A histidine on one helix of the target, a bacterial GNAT family N-acetyltransferase, offers a binder both a flat ring to lie against and nitrogens for hydrogen bonding. The binder here is a nanobody of 114 residues. All structures and changes in binding come from computational prediction, and none has been tested at the bench.

Target sequence: MHLRPAGPDDAPALARLSGEFGYSEEVAPLRERLFALLRQADQTLWLAEEDGEVLGWMNARINHQLESPPHAEITGLVVTAQRRSQGIGAALVAQAEHWARERGLGELRVRSRLERTLAHAFYRRQGYAELKSQRCFGKAL

Starting nanobody: QVQLVESGGGLVQVGGSLRLSCVVSGSVSSLILMGWYRQAPGKRREMVADIFDDGVAYYAGSVKGRFTISRDNAKKTSYLQMNNVKPEDTGVYYCRLLSGEFYWGQGTQVTVSS

Co-folded model of the target and the binder:
């Protein structure tokens, strides 16, 4: 199993993984979002790969705030269903931690929906502590 | 039952070198990530070095350029070569393995004396 940064040619594999989780499998829109993401200096996208097959991915970013030092945040973590519980998710989280350390960041955060108790246990096993609970409000514009 | 046994700790003079070893015993499905962490008295356990199964390694900033992690997959062993040690390197060094779950060793003491 090999971890690497995502590249432009990974859009088909990422689209296939999106379909597995109920999102669109359309390659062209995903490729455009991938290209935009890859140009952001404060973002990273890493893949787990074995024998040419993409097994999962991790997306992280740097959050800049007025009142506090910047911190890193995992914004997405996906592992194909057939390969879960084999340490791939934990390896991708470790990669996010290394990415954050290399940029001088002292904290890595992740958000998880309140009902996702298995994800909560997973992050606790990685040494993450619960910081807070928040409501998420949106408005269509 | 998976067990991790550290060895090679001890007393070392400032500027000296020490090599730690961690042997994995028991049945494991994979050796995805092997690493070394350390804990000084009164401090939290901190990452020192990690090495993935493809040989890619990462280091804490405080040890980069002085420490080298390596692994021997056939012997299920990781090594931490500690060069040019400093007083702040004193602590208990723990090896860690990711194989489905994380496993920890019992730790080996490293004491840097002036």

Numbering runs sequentially along each chain, with no antibody scheme. That histidine is the target's H98. In the starting model, the nanobody's CDR2 residues D50, F52 and Y58 gather around it, and framework M47 rests on target R101. I32 in CDR1 lies against target M1 and G87, while L98 and F102 in CDR3 meet the helix near target A90. Each design is compared with the incumbent, the best design so far.

The first design combines G100S and E101T in CDR3 and comes out ahead in the prediction. The nanobody's G100 only grazes the target loop of S85, Q86 and G87, whereas serine settles against Q86. Neither glutamate nor threonine at binder position 101 holds a steady contact. Serine may help by filling space and stiffening CDR3, although the mutations arrive together and cannot be credited separately. Both are carried forward.

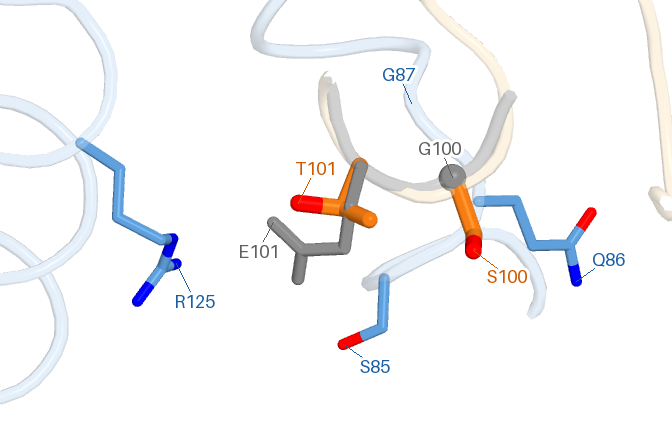
G100S and E101T near target S85, Q86, G87 and R125, with old side chains gray, new ones orange and target residues blue. Dashes in these pictures mark polar contacts in a single prediction; some don't hold up in repeat predictions, and the text doesn't count them.

For D54N in CDR2 with S100G in CDR3, the predicted effect is strongly negative. In the incumbent, D54 hydrogen bonds to target H2 and S100 touches target Q86. The variant removes the charge from one and the side chain from the other, and it cannot be placed reliably on the target. Either change could be responsible.

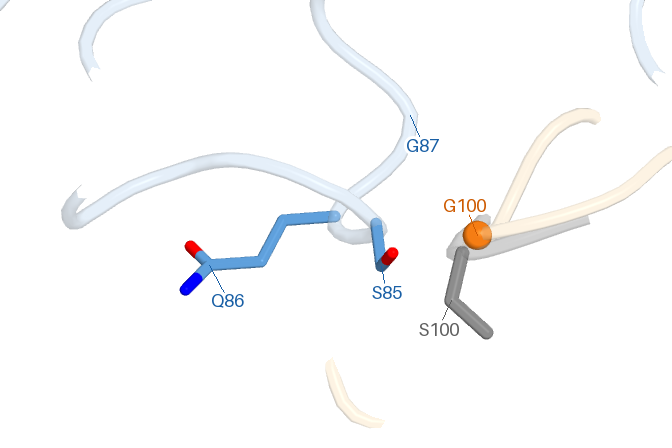
S100G beside target S85, Q86 and G87, with the variant laid onto the incumbent's pose.

L98F, in CDR3, falls far behind in the prediction. The leucine sits against target A90 and A91, whose methyl groups make a small nonpolar patch on the helix. Phenylalanine is also hydrophobic, yet yields no dependable binding pose. Its longer, rigid ring may not fit where the branched leucine does.

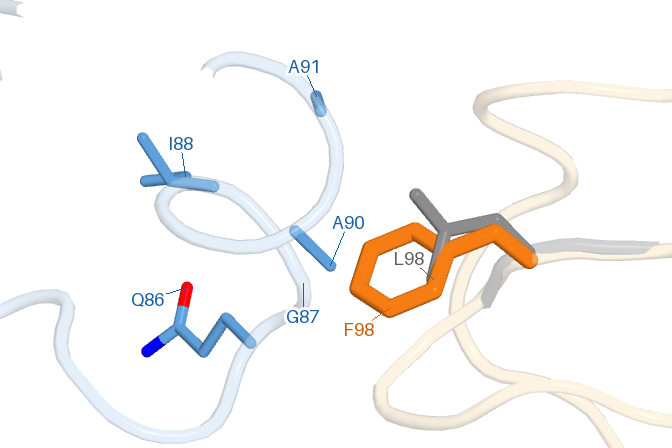
L98F near target Q86, G87, I88, A90 and A91, superimposed on the incumbent's pose.

The CDR2 mutation D50Y has a negative predicted effect. Aspartate both touches target H98 and hydrogen bonds to it, a natural pairing of carboxylate and imidazole. With tyrosine, the nanobody docks differently and the new ring lies on target P8. The bulkier residue probably cannot take the aspartate's place beside the histidine.

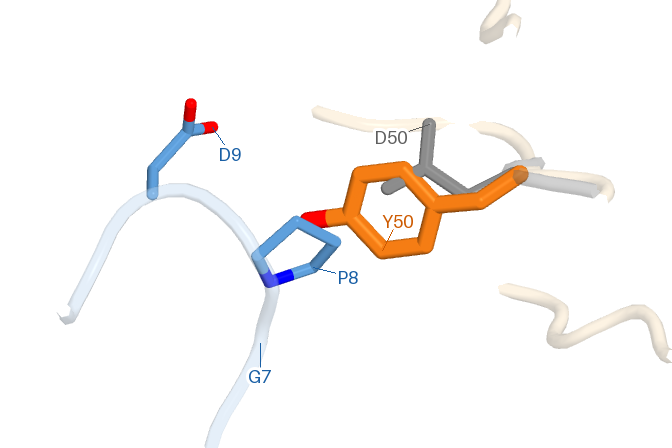
D50Y with target G7, P8 and D9, the incumbent laid onto the variant's pose.

D54N on its own comes out about level with the incumbent, which stays. The modelled pose changes, however: aspartate bonds to target H2, while asparagine meets target P8 and hydrogen bonds to target D9. A similar ranking can therefore conceal a different interface. The result suggests that S100G contributes to the earlier pair's large drop, though the altered pose clouds the comparison.

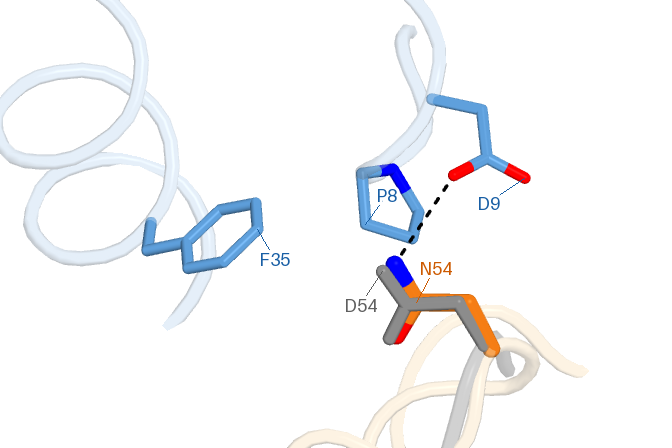
D54N with target P8, D9 and F35, the incumbent overlaid on the variant's pose.

With F102W in CDR3, the design comes out ahead in the prediction. Phenylalanine lies against target A90 and Q126 but cannot form a conventional hydrogen bond. Tryptophan gives up the A90 contact and hydrogen bonds to Q126. Its indole NH plausibly suits the glutamine's amide while keeping the position aromatic. This design, now carrying G100S, E101T and F102W, becomes the incumbent.

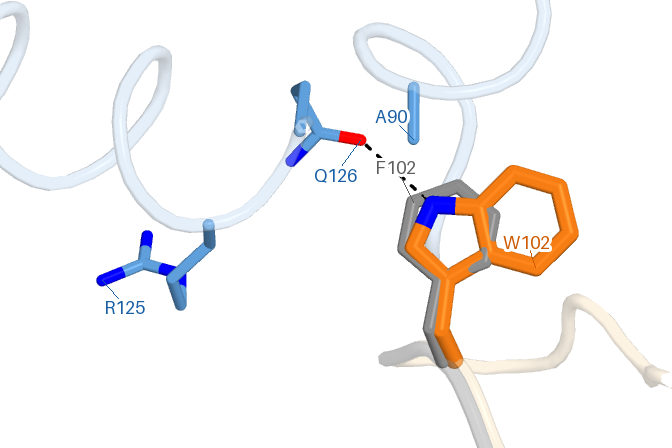
F102W alongside target A90, R125 and Q126.

F52Y in CDR2 has a large negative predicted effect. The phenylalanine rests against target L3 and H98, between a strand and the helix. Tyrosine adds only a hydroxyl, yet no convincing pose emerges. A likely reason is that this snug, partly nonpolar spot offers the hydroxyl neither room nor a good partner.

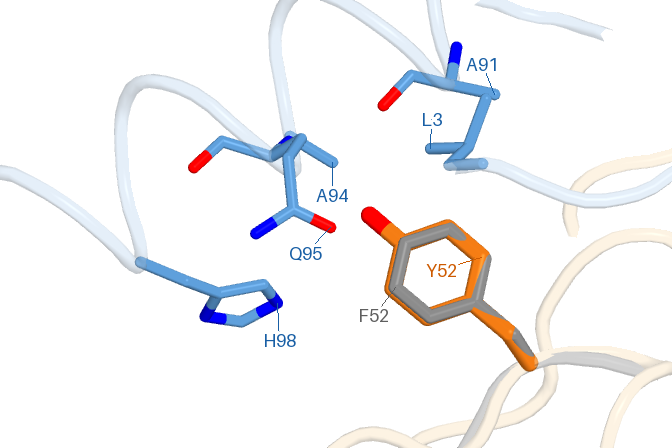
F52Y among target L3, A91, A94, Q95 and H98, shown in the incumbent's pose.

Y58T, also in CDR2, lands far behind in the prediction. Tyrosine hydrogen bonds to target Q95 while lying across target H98 and E102, and the threonine variant has no reliable placement. Threonine keeps a hydroxyl, but presumably lacks both the reach and the broad face needed to span these turns of the helix.

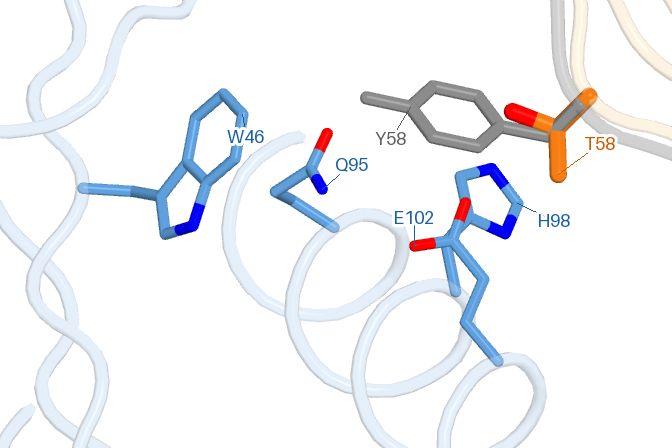
Y58T facing target W46, Q95, H98 and E102.

Pairing I32K in CDR1 with D54S in CDR2 gives a sharply negative predicted effect. In the current incumbent, I32 nestles against target M1 and G87, and D54 rests on target H2. The variant's position on the target is uncertain. Lysine would bring a charge into a nonpolar contact and serine might fall short of H2, but their effects cannot be separated.

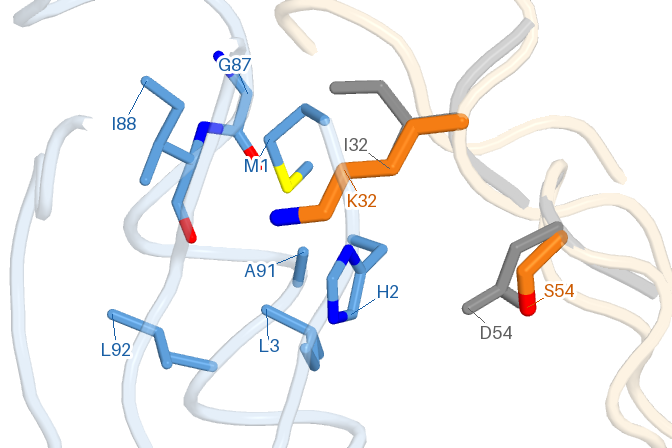
I32K and D54S near target M1, H2, L3, G87, I88, A91 and L92, laid onto the incumbent's pose.

Y58H puts the design far behind in the prediction. The new histidine still touches target H98, but the tyrosine's hydrogen bond to target Q95 and its contact with target E102 disappear. The nanobody's D50 and F52 also stop packing against H98. A smaller ring seems insufficient, and the tyrosine may help hold its CDR2 neighbors in place.

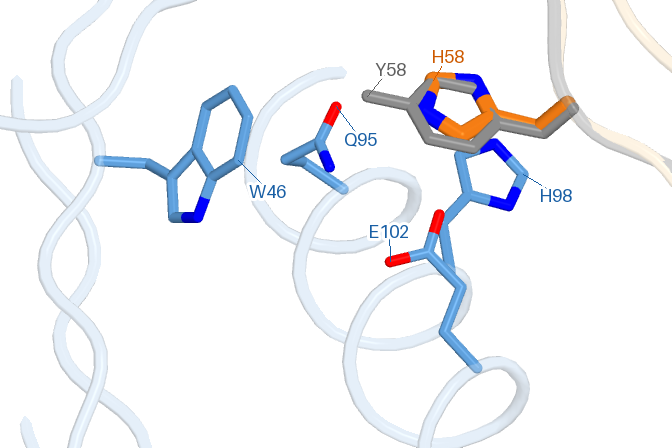
Y58H opposite target W46, Q95, H98 and E102.

The predicted effect of I32D is strongly negative. Aspartate keeps the isoleucine's contact with target M1 but loses the one with target G87. A carboxylate is costly to strip of water, and a methionine side chain offers it little in return, which may explain the decline.

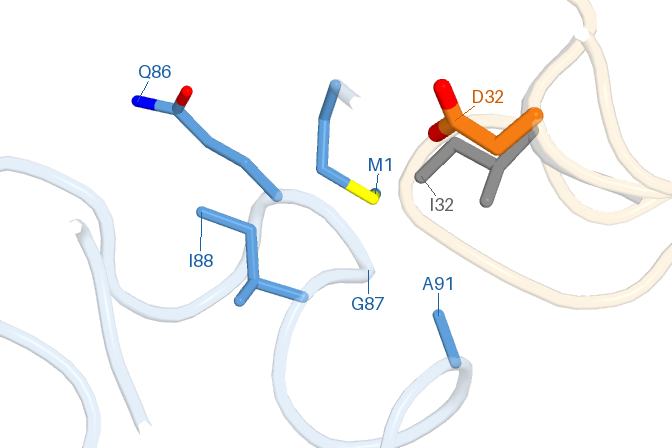
I32D near target M1, Q86, G87, I88 and A91.

S99F, in CDR3, comes out far behind in the prediction. Serine and phenylalanine alike only brush target Q86 and G87, and the neighboring binder residue S100 even gains a hydrogen bond between its backbone and that of G87. These contacts do not account for the result.

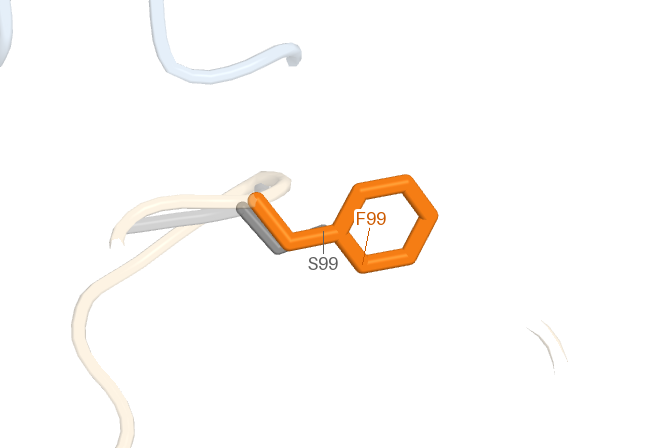
S99F, with no target residue close enough to be drawn.

Together, the CDR2 mutations D50F and D53S have a large negative predicted effect. The nanobody shifts to another pose, exchanging the hydrogen bond between D50 and target H98 for phenylalanine contacts with target P8 and L38. D53 only skims target M1, and its replacement has no steady partner. The shift echoes D50Y and suggests that a large ring at position 50 disfavors the original site, although D53S may share in the loss.

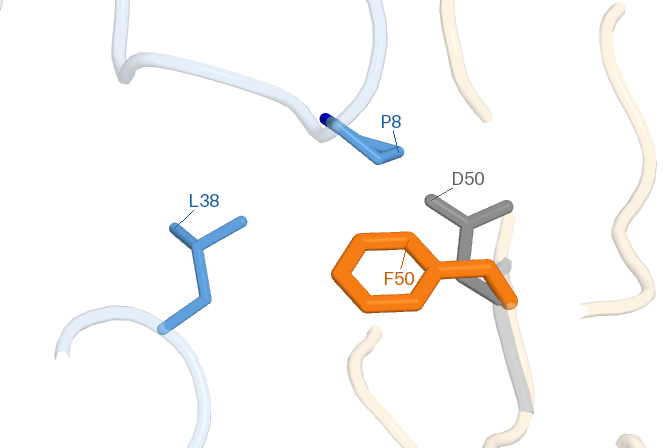
D50F with target P8 and L38, the incumbent superimposed on the variant's pose.

I32H finishes far behind in the prediction. Histidine retains the isoleucine's contacts with target M1 and G87 and adds a hydrogen bond to the backbone of target Q86, so the contacts alone leave the drop unexplained. Taken with the lysine and aspartate variants, it suggests that this position prefers an aliphatic side chain to a polar one.

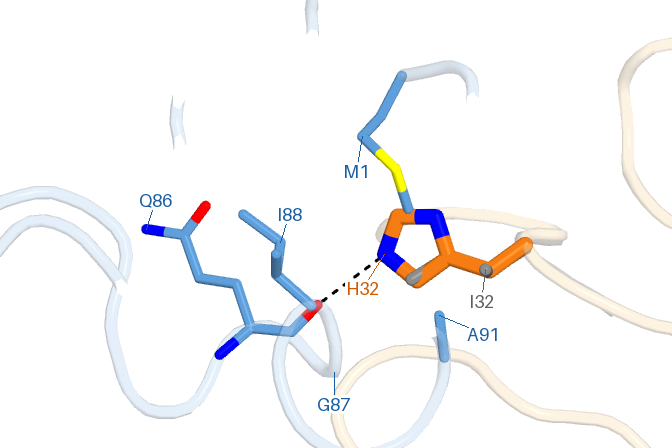
I32H beside target M1, Q86, G87, I88 and A91.

For Y58D in CDR2 with L98G in CDR3, the predicted effect is heavily negative, and no trustworthy pose is found. The design removes both the tyrosine spanning target Q95, H98 and E102 and the leucine covering target A90 and A91. Either loss might suffice, and the new aspartate could also be repelled by E102.

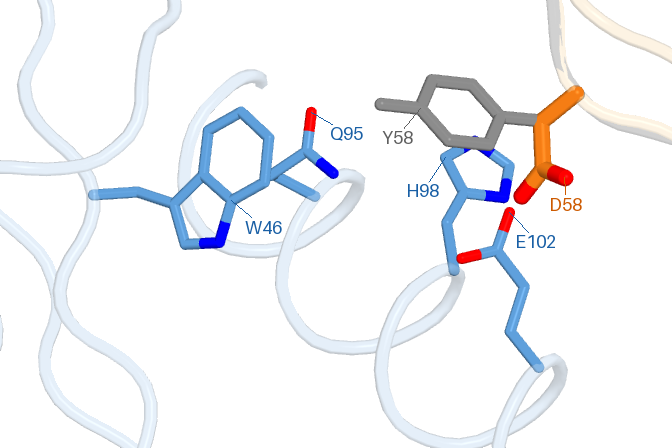
Y58D near target W46, Q95, H98 and E102, placed in the incumbent's pose.

The best design overall carries G100S, E101T and F102W. It comes out far ahead of the starting nanobody in the prediction, and its modelled interface is of moderate confidence.

Final nanobody: QVQLVESGGGLVQVGGSLRLSCVVSGSVSSLILMGWYRQAPGKRREMVADIFDDGVAYYAGSVKGRFTISRDNAKKTSYLQMNNVKPEDTGVYYCRLLSSTWYWGQGTQVTVSS

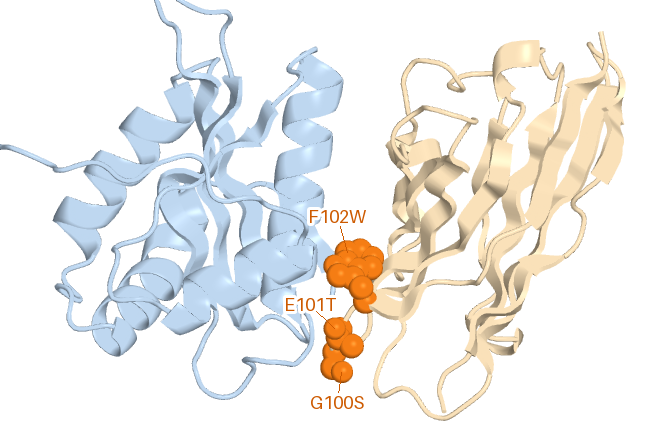
The whole final complex, with the target pale blue, the nanobody pale orange and side chains that differ from the start as orange spheres.

Against this target, the predictions favor a binder that surrounds target H98 with a small hydrogen-bonding aspartate at position 50, an unsubstituted phenyl ring at 52 and a tyrosine at 58 long enough to reach target Q95. They favor branched aliphatic residues on the nonpolar patches: I32 against target M1 and G87, and L98 against target A90 and A91. The predicted gains lie in CDR3, with tryptophan at 102 bonding to target Q126 and serine at 100 touching target Q86, the latter introduced together with T101. The binder's M47 and D54 complete the interface at target R101 and H2, though M47 is never varied.

The predictions argue against polar or charged residues at binder position 32, bulky rings at 50, 98 or 99, an added hydroxyl at 52 and shorter side chains at 58. As I32H and S99F show, an extra hydrogen bond does not by itself ensure better predicted binding.